Target, a DUF1330 domain-containing protein from Bacteroidota: MKKLLLLLIILFGCSTQSSKNKVGMQFLLDVKYQQKYENAYQEYRENIAPILNGAEMYIAKIDGNGVQGANYINLVTAKNEEHLNSVLEEVLKSKYHSEYHLKIGKEKGDVIVISTVRFEFK

Starting nanobody, numbered sequentially along the chain: QVQLQESGGGLVQAGGSLRLSCAASGQTGIPDYMGWFRQAPGKEREFVALISVFYGNTYYADSVQGRFTISRDNAETTVYLQMNSLKPEDTAVYYCAAGRGPDPRRPEEYDYWGQGTQVTVSS

Computed backbone of the complex, before any changes:
């Protein structure tokens, strides 16, 4: 009885092939008005915090010259791809994402995305 | 699986305008970008425009820069291509695509494609 139950637990746990590797998405940004961007991002990050559902989102200022003139990184990490996609969908649907884009002057070209890369931690 | 459906193609005189639409439906994760490609008879499929989903950045082929505008609606389920100042050389089948690859100007980087809509520009 105990050995059969233990075998079922092992088989059930071993059948999951979903990656346990963290995943992320990186945006390299060319930001024209750095303080304006950072202030808007802080408000945005606070507003979306309840919908991140354990995902992490950060910005970092690049020290020196970045690739192709980028001066900021926006990084999002999640426990797996499904988690990342779910969080991104919820953020995109929120009014906070469109408010953030307006405040940073995205349509005016005040923030330009140099690159967008998905990655997996190994 | 994502289904992409283009609409808005047709016949237009040179100098005219058309607006193409691409509706996405079905089982989907969020794409990283959506784009428009076109294929004229006897030519390879070529990049026209793309929009990144999260930040909304737009990119255009040199041949359409300043004449075409890609956009997404507020519901973020439909992508548009506004085509102004159309020329006979813009005549092609226009395809909508969605993808996640590292080089979004290349058609090989797109996982999902619509069936295409014909645009014909008469001189």
């Amino acid at each position: 009885m105990k050995k059969l139950l233990l075998l079922l637990i092992i088989l059930f746990g071993c059948s999951t092939q979903s990656s346990k590797n963290k995943v992320g998405m990186q945006f390299l940004l060319d930001v024209k008005y750095q303080q304006k961007y950072e202030n808007a991002y802080q408000e945005y990050r606070e507003n979306i915090a309840p919908i991140l559902n354990g995902a992490e989102m950060y910005i970092a200022k690049i020290d020196g010259n970045g690739v192709q003139g980028a001066n900021y990184i926006n990084l999002v990490t999640a426990k797996n791809e499904e988690h990342l996609n779910s969080v991104l969908e919820e953020v995109l649907k929120s009014k906070y994402h469109s408010e953030y884009h307006l405040k940073i002057g995205k349509e005016k070209g005040d923030v330009i995305v140099i690159s967008t890369v998905r990655f997996e931690f190994k | 699986q994502v289904q992409l459906q283009e609409s808005g193609g047709g016949l237009v005189q040179a100098g005219g305008s058309l607006r193409l639409s691409c509706a996405a439906s079905g089982q989907t994760g969020i794409p990283d970008y959506m784009g428009w490609f076109r294929q004229a008879p006897g030519k390879e499929r070529e990049f026209v425009a793309l929009i990144s989903v999260f930040y909304g950045n737009t990119y255009y082929a040199d041949s359409v820069q300043g004449r075409f505008t890609i956009s997404r609606d507020n519901a973020e389920t439909t992508v548009y291509l506004q085509m102004n100042s159309l020329k006979p050389e813009d005549t092609a089948v226009y395809y909508c695509a969605a993808g996640r690859g590292p080089d979004p100007r290349r058609p090989e980087e797109y996982d999902y494609w619509g069936q295409g809509t014909q645009v014909t520009v008469s001189s």

All structures and binding effects here are computed, not measured, and may be mistaken.

## Round 1: N57D

N57D, in CDR2, is predicted to improve binding. The starting nanobody has no reliable pose, whereas D57 forms a salt bridge with target K106, packs against V113 and hydrogen-bonds to its backbone. Aspartate adds a negative charge without adding bulk, which probably suits the neighboring lysine. This design becomes the parent.

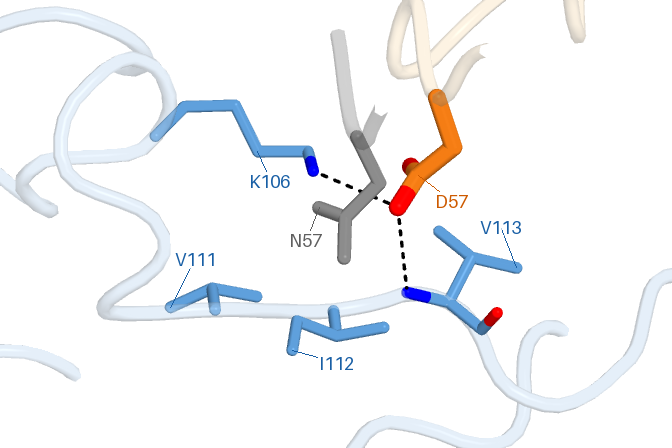
N57D beside target K106 and V113, with the old side chain gray, the new one orange and target residues blue. Dashes in these pictures mark polar contacts in a single prediction; the description keeps to bonds found in a majority of the models.

## Round 2: D57Y

D57Y is predicted to weaken binding sharply. The aspartate's links to target K106 and V113 give way to an uncertain pose. A bulky, neutral ring cannot form the salt bridge, which may explain the loss. D57 stays.

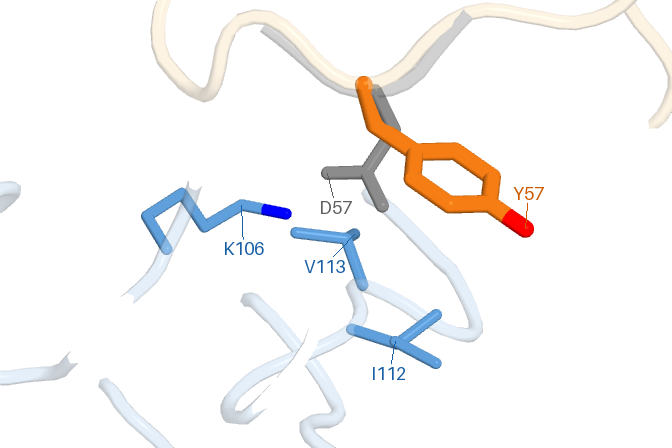
D57Y laid onto the parent's pose, near target K106, I112 and V113.

## Round 3: Y55L

With Y55L, in CDR2, predicted affinity is much lower. The tyrosine lies against target F27, L29, Y100, K106 and V113 and hydrogen-bonds to the target's N74 and Y100. With leucine, the nanobody cannot be placed reliably, perhaps because this side chain is shorter and has no polar group. The mutation is dropped.

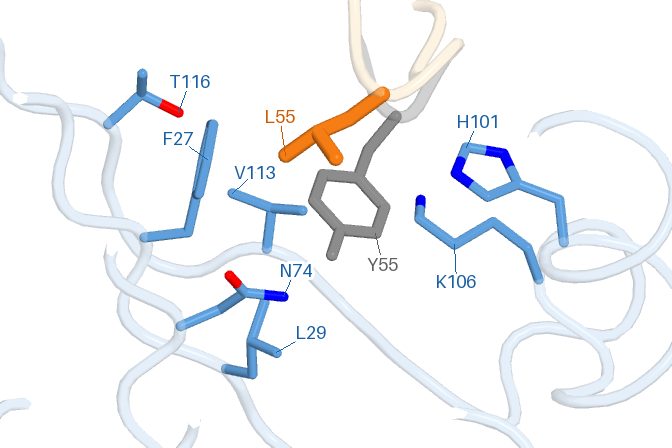
Y55L among target F27, L29, N74, K106 and V113.

## Round 4: F54N

F54N, also in CDR2, is computed to be strongly unfavorable. F54 nestles among target F27, L88, V91, L92 and H97, while its backbone hydrogen-bonds to H97 and H101. A small, polar asparagine is probably a poor match for this largely hydrophobic pocket, and no dependable pose emerges. The parent is unchanged.

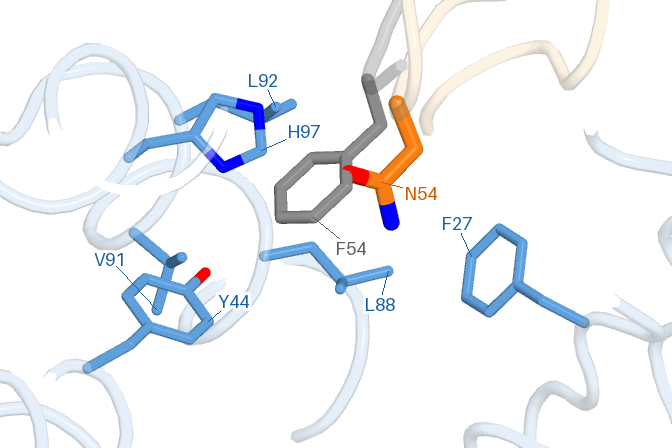
F54N with target F27, L88, V91, L92 and H97.

## Round 5: D32K

The CDR1 mutant D32K is predicted to bind far worse. D32 rests against target M25, T116 and R118 and forms a salt bridge with the arginine. Lysine would likely turn that attraction into repulsion, and the pose becomes uncertain. D32 is retained.

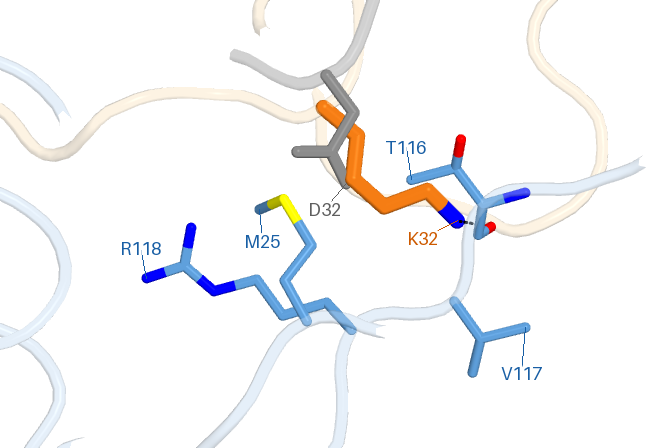
D32K near target M25, T116 and R118.

## Round 6: Y33I

Y33I, in CDR1, leaves predicted affinity about the same. The tyrosine only grazes target T116, and isoleucine makes no lasting contact, so this side chain appears to contribute little. The backbone hydrogen bond from binder I30 to target R118 also disappears, at no clear cost. The parent keeps Y33.

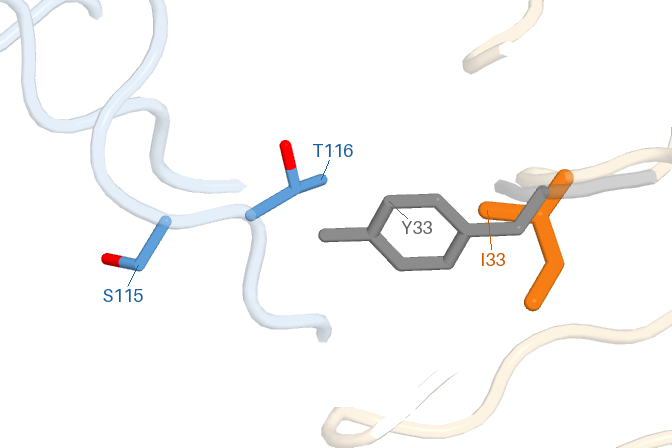
Y33I next to target S115 and T116.

## Round 7: D32E

D32E is predicted to impair binding. Glutamate preserves the charge that pairs with target R118, yet the model no longer settles on a pose. Its extra methylene may misplace the carboxylate, suggesting that length matters along with charge. The mutation is discarded.

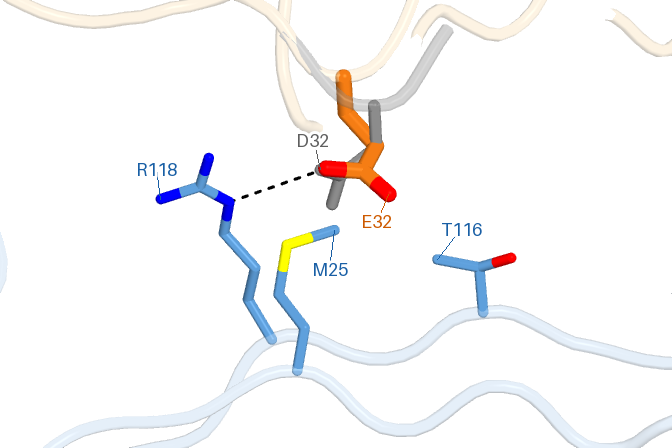
D32E alongside target M25, T116 and R118.

## Round 8: Y55W

Y55W is predicted to strengthen binding. Tryptophan keeps the tyrosine's packing against target F27, L29, Y100, K106 and V113 and also reaches H101. The hydrogen bonds to target N74 and Y100 are lost, as is binder D32's contact with target M25. The indole offers a broad surface while retaining a polar NH, which may suit these mixed surroundings, though the contacts do not establish the cause. W55 is carried forward.

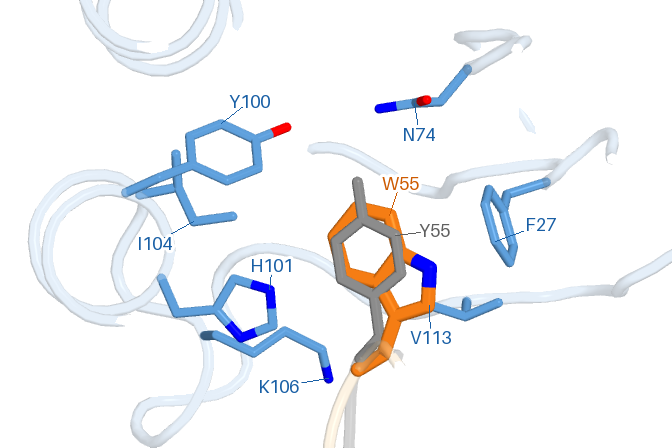
Y55W with target F27, N74, Y100, H101, K106 and V113.

## Round 9: R100L

R100L, in CDR3, is computed to be roughly neutral. The binder's arginine forms a salt bridge with target E81 but also packs against the like-charged R118. Leucine keeps only the packing, so removing an attraction and a repulsion together may even out. R100 stays.

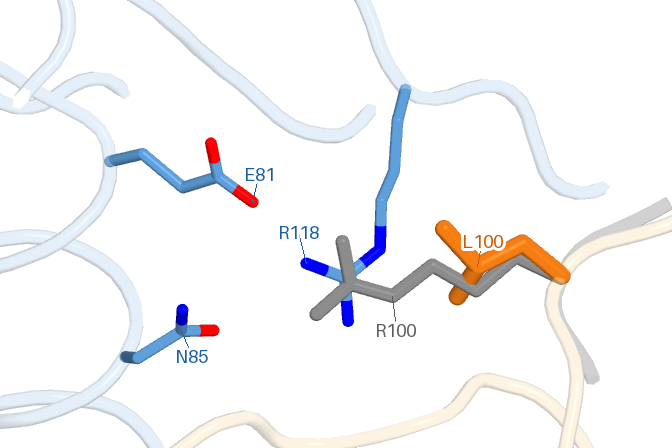
R100L near target E81, N85 and R118.

## Round 10: W55Q

W55Q is predicted to bind about as well as the parent. Glutamine still touches target F27 and V113 but gives up the tryptophan's packing on L29, Y100, H101 and K106, and binder I30 loses target L92. In exchange, the backbone of Q55 hydrogen-bonds to target K106, and binder D57 hydrogen-bonds to the backbone of V113. These polar contacts may compensate, so a ring appears dispensable here. The parent keeps W55.

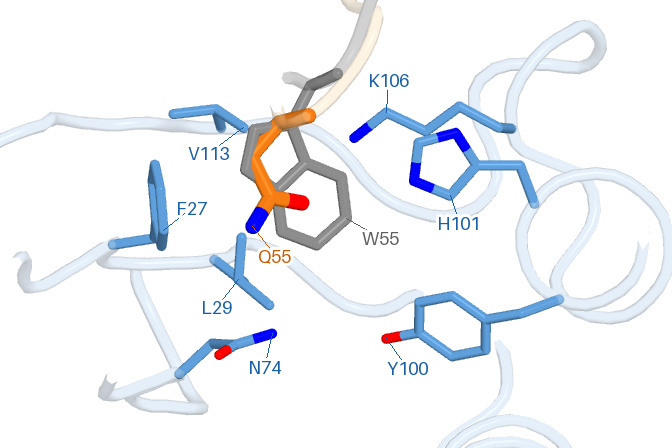
W55Q among target F27, L29, Y100, H101, K106 and V113.

## Round 11: D57S

Predicted affinity is lower with D57S. The salt bridge to target K106 becomes a hydrogen bond, and binder F54 loses its contact with target L92. A neutral hydroxyl seems to be an inadequate substitute for the carboxylate. D57 is retained.

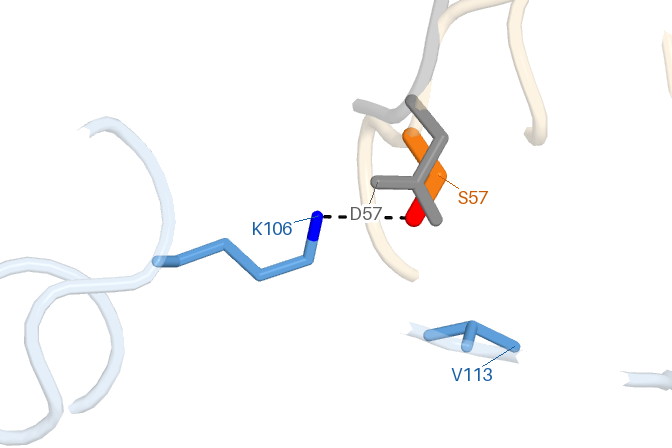
D57S beside target K106 and V113.

## Round 12: R100E

R100E makes little difference to predicted binding. Glutamate gives up the salt bridge with target E81 and forms one with R118, against which it still packs. With positive, neutral and negative side chains faring alike, the target's opposing charges may leave no net preference here. The parent is unchanged.

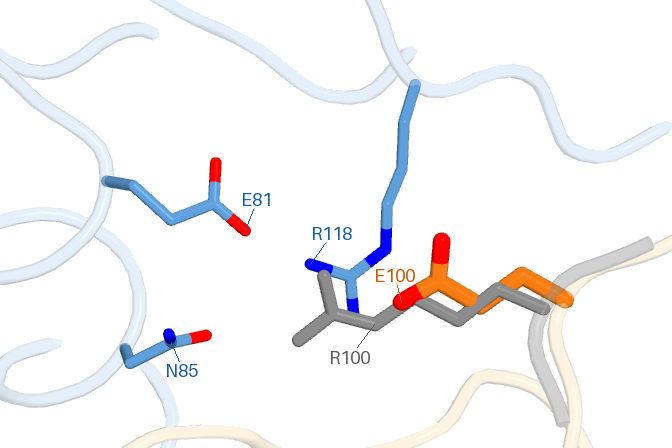
R100E with target E81, N85 and R118.

## Round 13: D32W

D32W is computed to be unfavorable. The aspartate packs and pairs with target R118, while the tryptophan variant has no trustworthy pose. Although indoles can stack against arginine, a large neutral ring apparently cannot stand in for this short acid. The mutation is dropped.

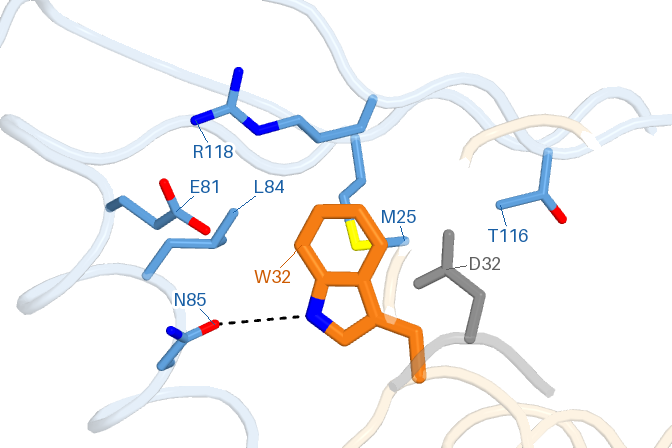
D32W near target M25, E81, T116 and R118.

## Round 14: I30F

The CDR1 mutant I30F is predicted to bind better. Isoleucine lies along a target helix at L88, E89 and L92. Phenylalanine keeps those contacts and the backbone hydrogen bond to target R118, and extends to N85. The nanobody's own framework N74 also comes to rest on target L92. Fuller coverage of the helix plausibly explains the gain, and F30 joins the parent.

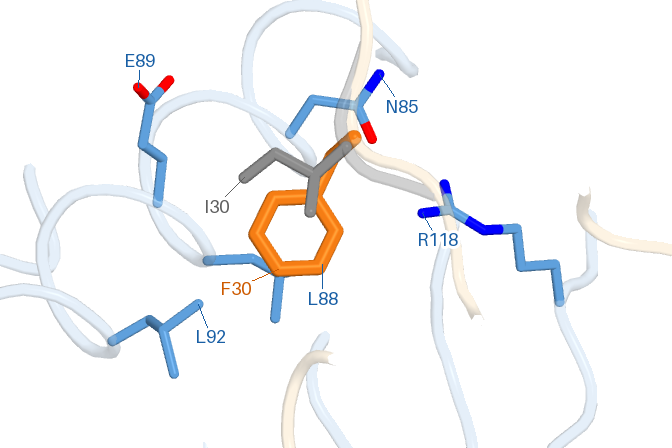
I30F with target N85, L88, E89, L92 and R118.

## Round 15: D32R

D32R is predicted to impair binding severely. The salt bridge with target R118 is gone, and the new arginine merely brushes T116. Binder F30 also loses its backbone hydrogen bond to R118, while binder F54 and D57 lose their packing on target L92 and V113, respectively. Repulsion between the arginines may unsettle both loops, in keeping with the lysine result. D32 stays.

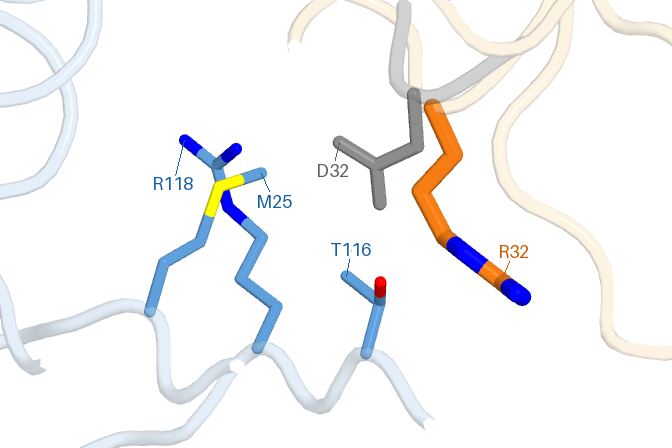
D32R near target M25, T116 and R118.

## Round 16: G29S

With G29S, in CDR1, predicted affinity is essentially unchanged. Glycine makes only marginal contact with target N85, and serine has no persistent partner. The small added side chain seems tolerated but offers nothing, so G29 remains.

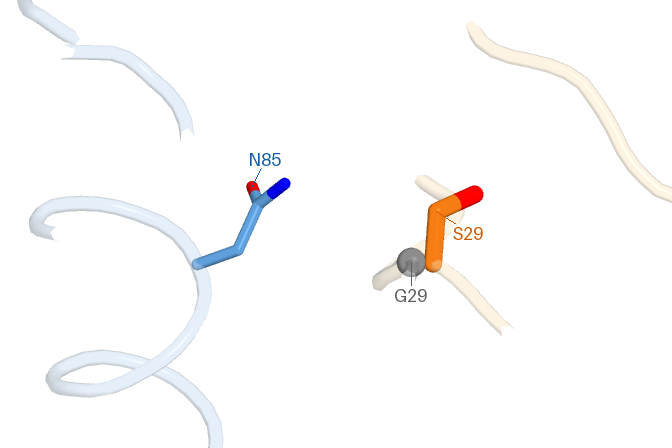
G29S next to target N85.

## Round 17: F54W

F54W is computed to be favorable. Tryptophan touches the same target residues as phenylalanine, F27, L88, V91, L92 and H97, and keeps the backbone hydrogen bond to H97. Binder D57 stops packing on target V113. No new contact explains the gain, though the larger ring may fill the hydrophobic pocket more completely. W54 is carried forward.

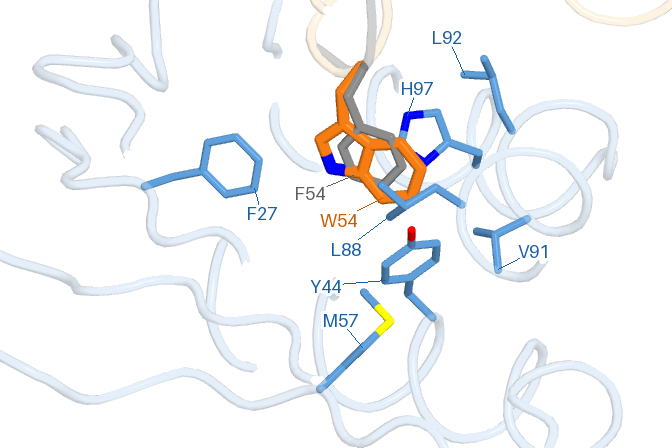
F54W among target F27, Y44, L88, V91, L92 and H97.

## Round 18: W55F

W55F is predicted to weaken binding. In this parent, W55 packs against target F27, L29, N74, K106 and V113. Phenylalanine trades N74 for H101, and binder W54 gains a backbone hydrogen bond to target H101, so the contacts alone do not account for the decline. Like leucine, phenylalanine lacks a polar group, which may matter here. W55 is kept.

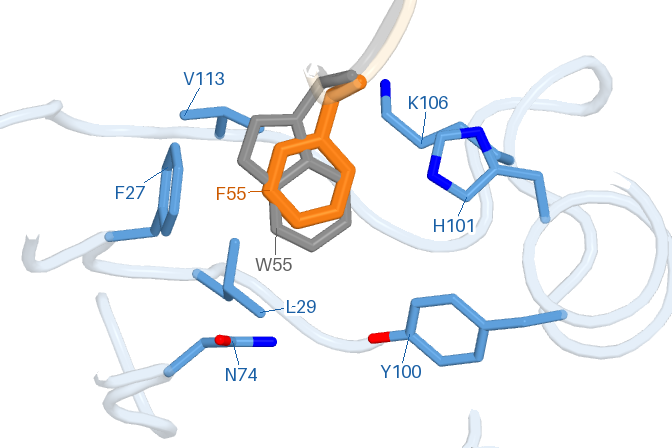
W55F with target F27, L29, N74, H101, K106 and V113.

## The final design and what the target favors

The best design overall is I30F/F54W/Y55W/N57D: QVQLQESGGGLVQAGGSLRLSCAASGQTGFPDYMGWFRQAPGKEREFVALISVWWGDTYYADSVQGRFTISRDNAETTVYLQMNSLKPEDTAVYYCAAGRGPDPRRPEEYDYWGQGTQVTVSS

It is predicted to bind far better than the starting nanobody, with moderate confidence in the modelled interface.

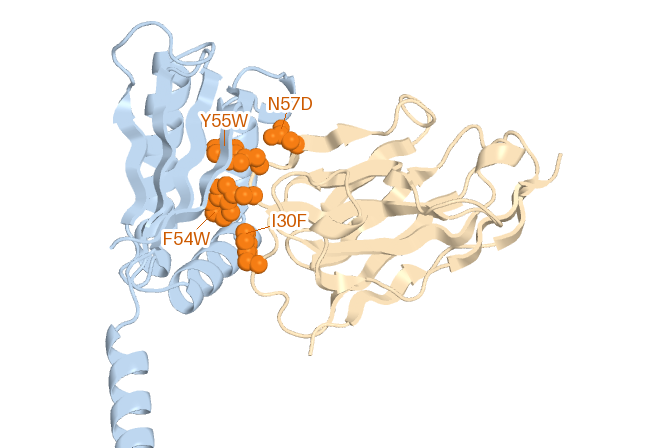
The final complex, with the target pale blue, the binder pale orange and side chains that differ from the start as orange spheres.

The predictions favor large aromatic side chains against the target's hydrophobic surface. Binder W54 occupies the pocket between strand residue F27 and helical L88, V91, L92 and H97, where a small polar residue fares badly. Binder F30 covers the helix from N85 to L92, with framework N74 also touching L92.

Binder position 55, facing target F27, L29, N74, K106 and V113, favors tryptophan, with glutamine about equal. Leucine and phenylalanine each fall short of their parents. Some polar character may therefore help, although neither tryptophan nor glutamine shows a side-chain hydrogen bond.

The target's basic residues favor short acidic partners: binder D32 for R118 and binder D57 for K106. The predictions argue against lengthening or neutralizing D32, and above all against making it positive. At 57, asparagine, serine and tyrosine all fare worse than aspartate.

Binder positions 29, 33 and 100 tolerate the substitutions tried without a clear predicted gain, even though in the final model the G29 backbone hydrogen-bonds to target N85 and R100 pairs with target E81.